# Antibody substitutions against a DNA-binding protein from Alphaproteobacteria

Target sequence: MSNTPINEYIDTNQLAERTSIAVSTWTKHRLRGSGPAFKKVGRRCIYDWQEVVKWLDGQTRLSTSDAP

Starting antibody Fv, with heavy (H:) and light (L:) chains each numbered sequentially: VH: QVQLLESGGKLVKPGGSLRLSCAASGFTFSNYPMIWIRQAPGKGLEWISYISSAGNTKIYADSLMGRFTISRDNAKNSLYLQMNSLRTEDTAVYYCARDAVIITESGSLKSVIDHWGQGTLVTVSS VL: DIVMTQSPLSLPVTPGEPASISCRSSQSLLDDDGDNALEWYLQKPGQSPQLLIYLASNRASGVPDRFSGSGSGTDFTLKISRVEAEDAGVYYCMQELSLPFTFGGGTKVEIK

Here is the predicted structure of the unmutated complex.
């Protein structure tokens, strides 16, 4: 069996569906260069889902509480 | 731990040029978009420029496009602002700031300017 | 551009008393995820701005619980339940919904 790695590429609509984060939010971060890496294939922007997950894991969380 | 230190502010004559630097430490600089904000003496805050984490997206306040150029060198953890054709109304303290994408309690992704440098004073006067 | 209007311009406060600062935007700051893209910053005398509140109501790390933010859409309020001397400075609201990012004109809190 070929064990060529298969990256799962998704578009912005699929990204929004999986994350419950609006398409407009992902589009804004893409336009500003503040989001995960993406590729253009023609007019489509696609994301490697594993790289999106890594990117999310690396983001800083700010708390609303002074509690430890 | 996050530290941003601006330098290069000085007195320049109208029409002159000046390059500001911002040295970053205490975080992975290349992961963060960066911002220049200025404050004229006795006045409020004005956003002037934004650069993406990779440096390939640069955005300017409309009135300043063409006179100022933002750039970064991720290998040197440095942000720059090249200012040309300076005018007296450009007199201000210039701050660099870090734009962080945070995960909210609801799980959304929001940009927040979370750290500012100490500022460097640019005076444009005859 | 989204115009941010703060009031009052100056707010003298007796130590231990409450303070309230208003910020109004020319258009709604509520985004499609249901978050208000509004921050509050404090600039203490001789210092650079520091983040107090993000997304209208969330205290940044290390900010005392006497600070609270509220509001949604176009009307926002920063409250200090009991002002301390270290709270003196100029408070700014800022919208980060759309470029250009814009700030309110500032509210100078002075300790009487």
């Amino acid at each position: 069996m070929s064990n060529t790695p298969i990256n799962e590429y998704i578009d912005t609509n699929q990204l929004a569906e999986r994350t419950s984060i609006a398409v407009s939010t992902w589009t804004k971060h893409r336009l500003r260069g503040s989001g995960p890496a993406f590729k253009k294939v023609g007019r489509r922007c696609i994301y490697d889902w594993q790289e999106v997950v890594k990117w999310l894991d690396g983001q800083t969380r700010l708390s609303t509480s002074d509690a430890p | 731990q996050v530290q941003l230190l601006e330098s290069g502010g000085k007195l320049v004559k109208p029409g002159g040029s000046l390059r500001l630097s911002c040295a970053a430490s205490g975080f992975t600089f290349s992961n963060y978009p960066m911002i220049w904000i200025r404050q004229a003496p006795g006045k409020g805050l004005e956003w002037i420029s934004y650069i993406s984490s990779a440096g390939n997206t640069k955005i300017y306040a409309d009135s300043l496009m063409g006179r100022f150029t933002i750039s970064r060198d991720n290998a040197k953890n440095s942000l720059y602002l090249q200012m040309n054709s300076l005018r007296t109304e450009d007199t201000a303290v210039y701050y660099c700031a870090r734009d962080a994408v945070i995960i909210t309690e609801s799980g959304s992704l929001k940009s927040v300017i979370d750290h500012w440098g100490q500022g460097t004073l640019v005076t444009v006067s005859s | 551009d989204i115009v941010m209007t703060q009031s009052p311009l100056s707010l003298p406060v007796t130590p231990g008393e409450p303070a309230s600062i208003s910020c109004r935007s020319s258009q709604s700051l509520l985004d499609d995820d249901g978050d208000n893209a509004l921050e509050w910053y404090l600039q203490k005398p001789g210092q650079s701005p520091q983040l107090l509140i993000y997304l209208a109501s969330n205290r940044a790390s290390g900010v005392p619980d006497r600070f609270s933010g509220s509001g949604s859409g176009t009307d926002f309020t920063l409250k200090i339940s009991r002002v301390e001397a270290e709270d003196a400075g100029v408070y700014y609201c800022m919208q980060e919904l759309s470029l250009p990012f814009t700030f309110g004109g500032g509210t100078k809190v002075e300790i009487k």

All structures and binding outcomes here are computer predictions rather than measurements.

## Design 1: H:V101M/L:S98A/L:F101E

With these substitutions, predicted affinity increases over the starting antibody. In CDR-L3, L:Phe101 packs against target Arg32, whereas L:Glu101 forms a salt bridge with it, plausibly a better match for its positive charge. L:Ala98 only grazes target Lys28.

In CDR-H3, H:Met101 keeps valine's packing on target His29 and Trp55, leaves Ser34 and adds a backbone hydrogen bond to Ser63. The pose also shifts, so credit cannot be divided. This design becomes the reference, the best so far.

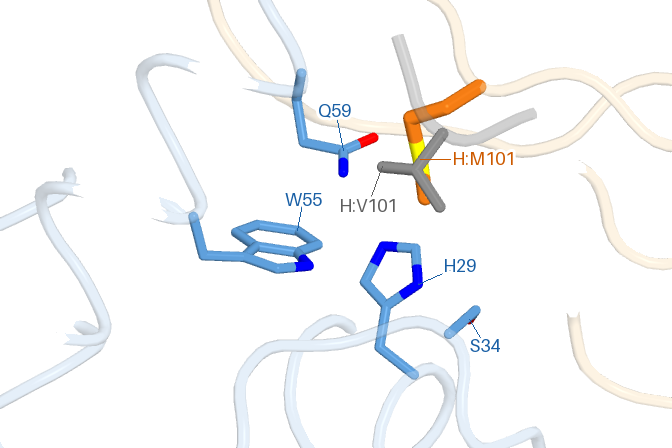
H:V101M near target His29, Ser34, Trp55 and Gln59, with the old side chain gray, the new one orange and the target's residues blue. These views use one predicted model apiece and draw its polar contacts as dashes; a bond that most other predictions lack is treated as absent in the text.

## Design 2: H:Y50D/L:D33E

This pair underperforms badly in silico, yielding no reliable pose. In the reference, H:Tyr50 of CDR-H2 packs on target Arg32 and hydrogen-bonds to its backbone. L:Asp33 of CDR-L1 nestles against target Ile21 and Ala22, hydrogen-bonding to the Ala22 backbone and Thr25. Losing the ring or lengthening the acid could each spoil a close fit.

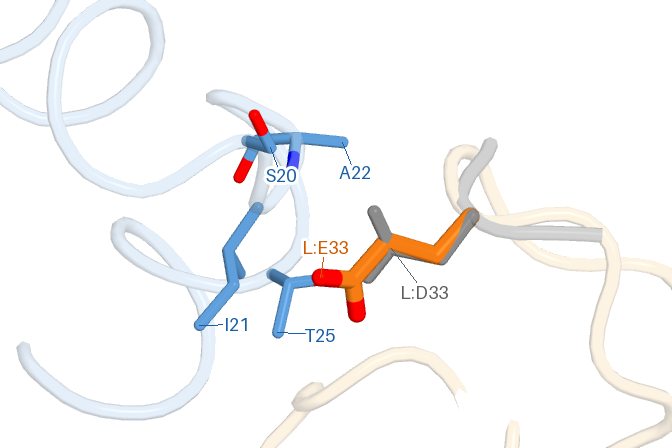
L:D33E laid onto the reference pose, with target Ser20, Ile21, Ala22 and Thr25.

## Design 3: H:Y50A/H:M101E/L:E96S

Predicted affinity decreases sharply, and the complex cannot be modelled with confidence. Alanine removes the H:Tyr50 ring from target Arg32, glutamate brings charge to the patch at target His29 and Trp55, and serine cannot keep L:Glu96's salt bridge to target Lys28. Their separate costs are unknown.

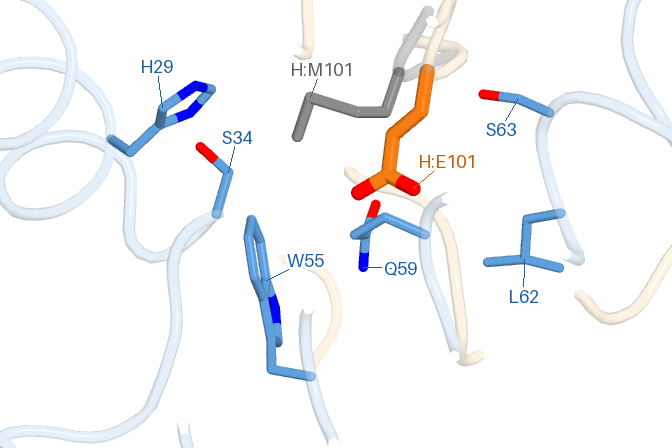
H:M101E laid onto the reference pose, with target His29, Ser34, Trp55 and Gln59.

## Design 4: H:Y32K/H:M101S/L:L99Y

The design falls far below the reference in silico and has no dependable pose. H:Tyr32 of CDR-H1 had packed on and hydrogen-bonded to target Asp66, while L:Leu99 only brushed target Arg32. Serine is probably too small and polar to replace H:Met101 against target Trp55.

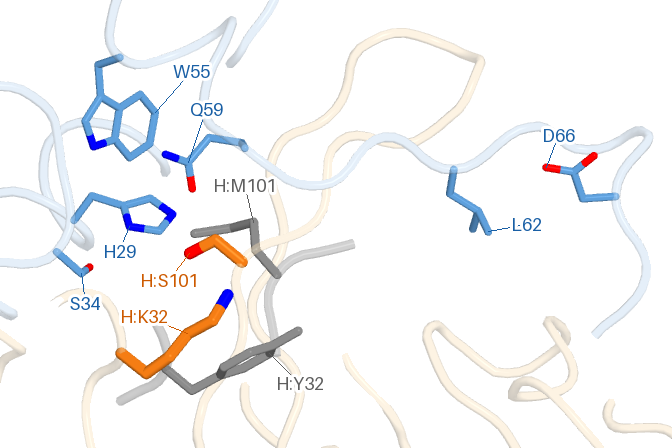
H:M101S and H:Y32K with target His29, Trp55, Leu62 and Asp66.

## Design 5: H:M101L/L:A37L

Predicted affinity is essentially unchanged. H:Leu101 packs on target His29 and Trp55 as methionine does, though without the Ser63 hydrogen bond, suggesting that this patch accepts different aliphatic side chains. L:Leu37 just reaches target Lys28, where alanine had no lasting contact. Neither substitution is kept.

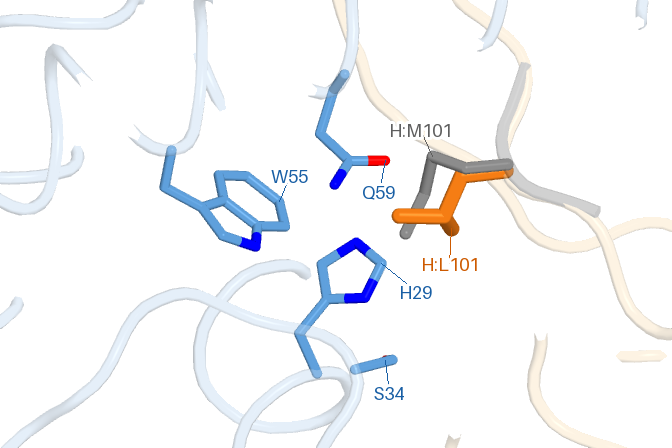
H:M101L with target His29, Ser34, Trp55 and Gln59.

## Design 6: H:I103F/L:E96R

This pair outperforms the reference in silico and replaces it. In CDR-H3, H:Ile103 lies on target Thr60 and Ser63, whereas the broader H:Phe103 covers Gln59 and Thr60. L:Leu99 also gains packing on target Leu31.

The electrostatics do not explain the gain. L:Arg96 keeps the backbone hydrogen bond to target Lys28 but gives up the salt bridge and sits near the like-charged Arg32. H:Asp99 also loses its salt bridge to Arg32. The new packing may outweigh these costs.

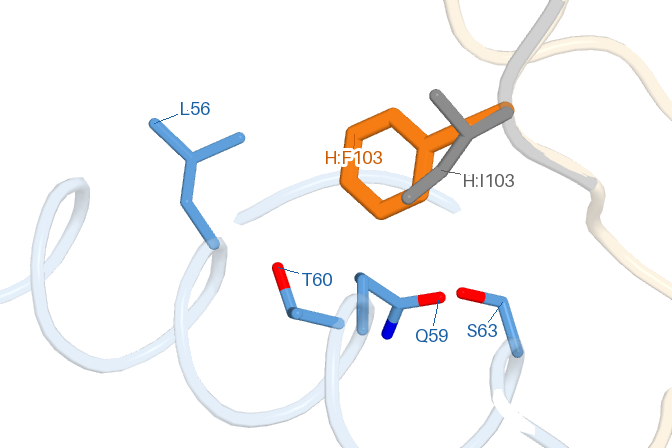
H:I103F with target Leu56, Gln59, Thr60 and Ser63.

## Design 7: H:I59V/L:D32V

A large decrease in predicted affinity follows, with no trustworthy pose. H:Ile59 of CDR-H2 packs on target Arg32, and valine is one carbon smaller. L:Asp32 hydrogen-bonds to target Ser24, which a valine side chain cannot do. Either loss could be responsible.

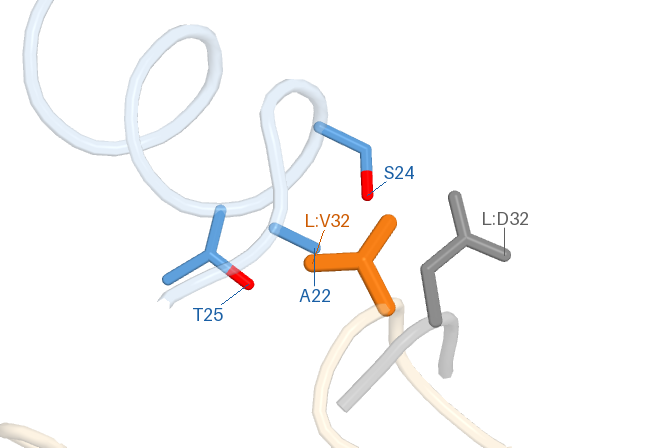
L:D32V laid onto the reference pose, with target Ala22, Ser24 and Thr25.

## Design 8: H:Y32W/H:M101R/L:D33F

The design underperforms heavily in silico, and its placement is uncertain. H:Tyr32 now only skims target Leu62, so the other positions seem likelier causes. Arginine puts charge where H:Met101 packs on target His29, Ser34 and Trp55, and phenylalanine lacks the hydrogen-bonding side chain of L:Asp33.

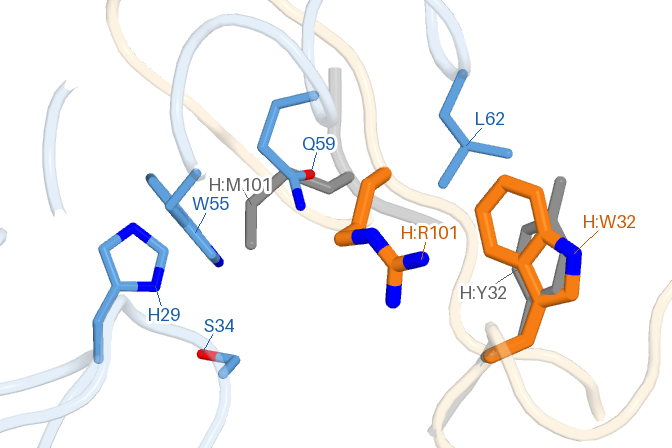
H:M101R and H:Y32W laid onto the reference pose, with target His29, Ser34, Trp55 and Leu62.

## Design 9: H:Y32G/H:T57D/H:L109F

Predicted affinity again decreases steeply, leaving no credible pose. H:Leu109 of CDR-H3 packs on target Trp55 and makes a backbone hydrogen bond to His29, an arrangement phenylalanine may crowd. Aspartate replaces H:Thr57, which packs on target Arg32, and glycine may loosen CDR-H1.

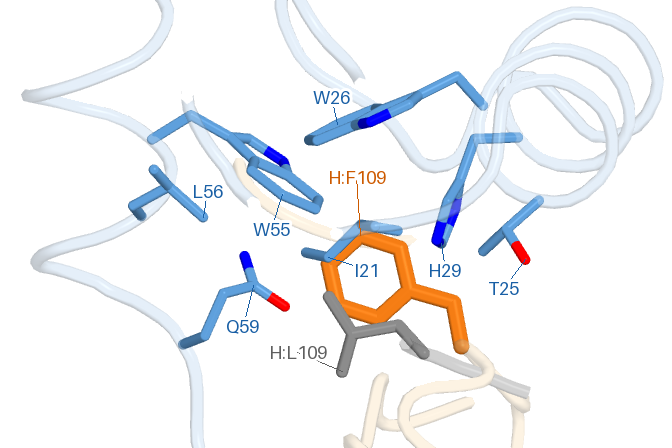
H:L109F with target Ile21, His29, Trp55 and Leu56.

## Design 10: H:S52A/H:I59R/H:L109V

These substitutions underperform by a wide margin in silico, without a settled pose. Alanine drops the hydroxyl of H:Ser52, which rests on target Gly33. H:Arg59 could repel the target Arg32 that isoleucine packs against, and H:Val109 may be too short to reach target Trp55.

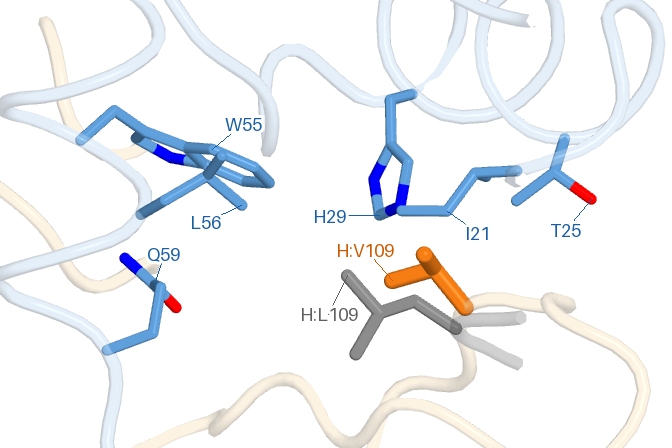
H:L109V with target Ile21, His29, Trp55 and Leu56.

## Design 11: H:N31V/H:M101Q/H:K110Y

Predicted affinity decreases greatly. H:Gln101 still packs on target His29 and Trp55 and adds hydrogen bonds to His29, Gln59 and the Ser34 backbone. However, H:Val31 loses asparagine's contact with target Leu62, and H:Tyr110 loses lysine's contact with Thr25. H:Leu109 packs more widely but gives up its backbone hydrogen bond to His29.

The new hydrogen bonds may not repay these losses and the cost of stripping water from a polar amide.

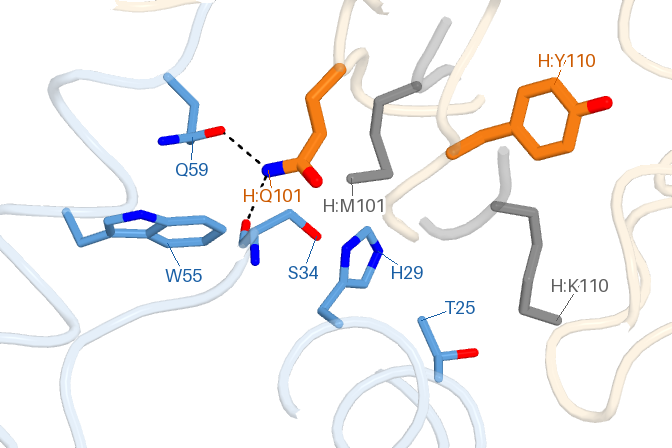
H:M101Q and H:K110Y with target Thr25, His29, Ser34, Trp55 and Gln59.

## Design 12: H:S52D/H:S108A/L:E101G

In silico, this design fares far worse than the reference and finds no convincing pose. Glycine removes L:Glu101's salt bridge to target Arg32, and aspartate may be too large where H:Ser52 meets target Gly33. H:Ser108 had only marginal contact with target Ile21 and Thr25.

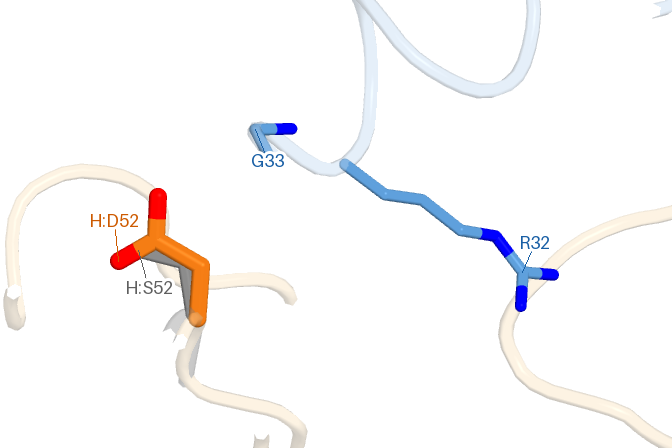
H:S52D laid onto the reference pose, with target Arg32 and Gly33.

## Design 13: H:D99E/L:P100I

Predicted affinity increases, making this the new reference. H:Asp99 of CDR-H3 scarcely reaches target Arg32, but glutamate, one methylene longer, forms a salt bridge. H:Ser111 gains a hydrogen bond to the same arginine, L:Leu99 packs on it, and H:Leu109 picks up target Gln59.

The salt bridge is an attractive explanation. Still, although position L:100 makes no stable target contact before or after, removing its proline could help by reshaping CDR-L3.

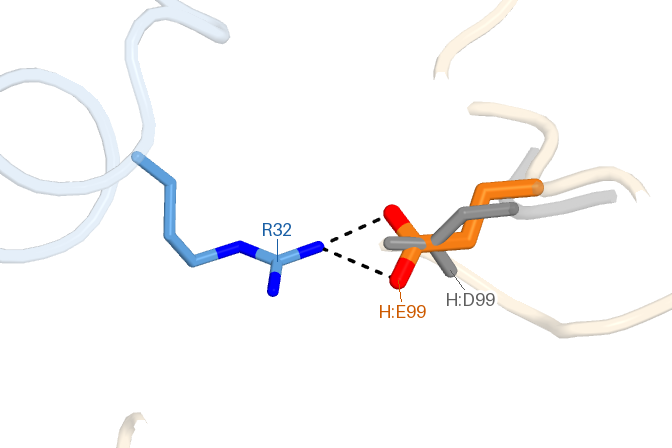
H:D99E with target Arg32.

## Design 14: H:E99Q/H:F103H

The pair underperforms the new reference in silico. Neutral H:Gln99 reduces the salt bridge with target Arg32 to a hydrogen bond, and H:Ser111 loses its bond there. H:His103 trades phenylalanine's packing on target Gln59 for a hydrogen bond to its backbone and packing on Thr60 and Ser63. The lost charge pairing plausibly matters, but is not tested alone.

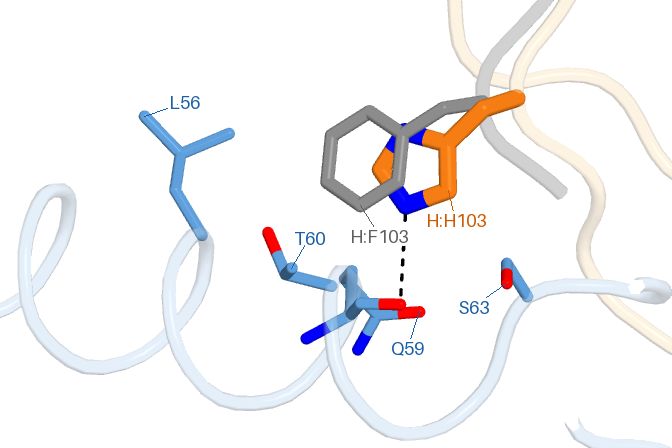
H:F103H with target Leu56, Gln59, Thr60 and Ser63.

## Design 15: H:Y50F/L:D33S

Predicted affinity decreases drastically, and no pose is well supported. Phenylalanine keeps H:Tyr50's ring but lacks the hydroxyl to bond with target Arg32's backbone. Serine is shorter than L:Asp33 and uncharged, so it may miss the bonds to target Ala22 and Thr25. Even modest changes can evidently be costly together.

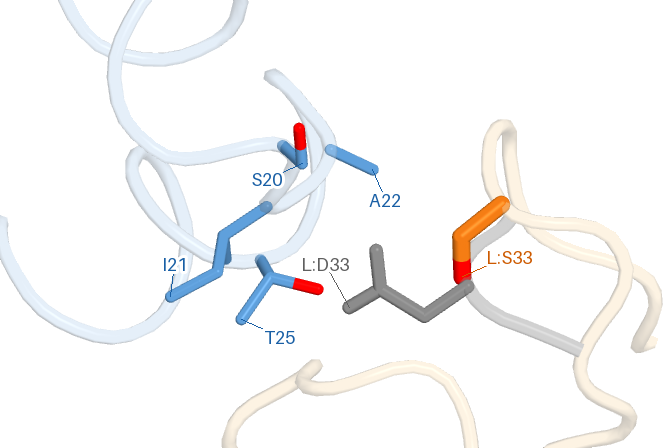
L:D33S laid onto the reference pose, with target Ser20, Ile21, Ala22 and Thr25.

## Design 16: H:L109D/H:K110D/H:S111L

This rewritten stretch of CDR-H3 underperforms severely in silico, with no reliable pose. Aspartates replace H:Leu109, which packs on target Trp55 and Gln59, and H:Lys110, which packs on Thr25. Leucine cannot reproduce H:Ser111's side-chain hydrogen bonding at target Arg32. Burying charge against the tryptophan is one likely penalty.

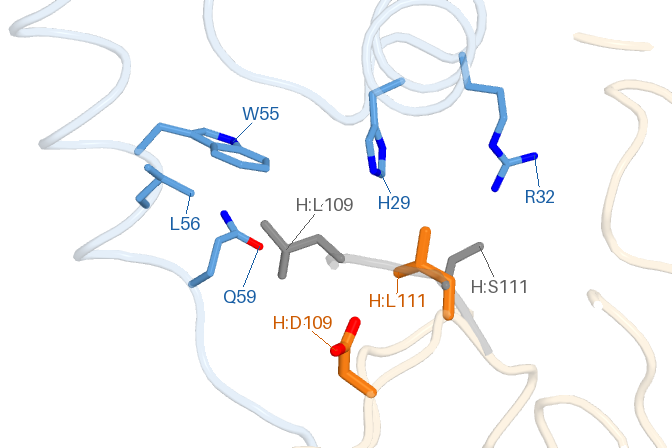
H:L109D and H:S111L laid onto the reference pose, with target His29, Arg32, Trp55 and Gln59.

## What the target wants from a binder

Design 13 is the best overall, with a confidently modelled interface and far higher predicted affinity than the start. It carries H:D99E/H:V101M/H:I103F/L:E96R/L:S98A/L:P100I/L:F101E.

Final sequence: VH: QVQLLESGGKLVKPGGSLRLSCAASGFTFSNYPMIWIRQAPGKGLEWISYISSAGNTKIYADSLMGRFTISRDNAKNSLYLQMNSLRTEDTAVYYCAREAMIFTESGSLKSVIDHWGQGTLVTVSS VL: DIVMTQSPLSLPVTPGEPASISCRSSQSLLDDDGDNALEWYLQKPGQSPQLLIYLASNRASGVPDRFSGSGSGTDFTLKISRVEAEDAGVYYCMQRLALIETFGGGTKVEIK

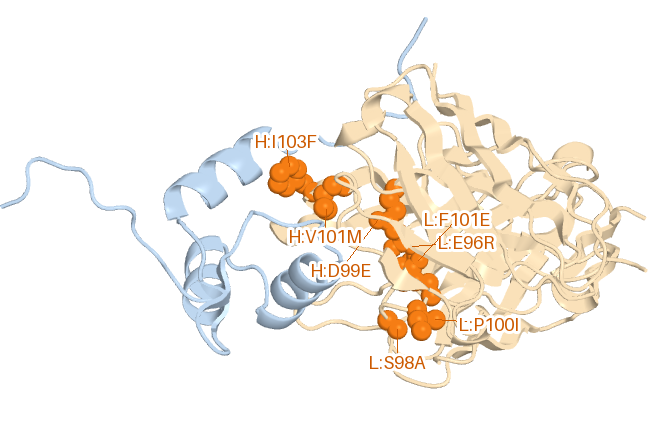
The final complex, with the target pale blue, the binder pale orange and side chains that differ from the start as orange spheres.

The predictions favor surrounding target Arg32. Glutamates at H:99 and L:101 pair with its charge, H:Tyr50 and H:Ser111 supply hydrogen bonds, and H:Tyr50, H:Thr57, H:Ile59 and L:Leu99 pack around it. Next door, target Gly33 appears to suit the small H:Ser52.

On the surface formed by target His29, Trp55 and Gln59, the predictions favor hydrophobic side chains: methionine or leucine at H:101, phenylalanine at H:103 and leucine at H:109. Along target Ile21 to Thr25, they favor keeping L:Asp32 and L:Asp33 for hydrogen bonding and H:Lys110 for packing. Target Lys28 is held by backbone hydrogen bonds from L:Arg96 and L:Leu97, and seems not to need a salt bridge.

The changes to avoid are polar or charged residues at H:101, replacements for H:Tyr50, H:Leu109 or the two contacting CDR-L1 aspartates, and loss of either glutamate beside target Arg32. Because substitutions always come in groups here, these preferences are inferred from combinations rather than established for single positions.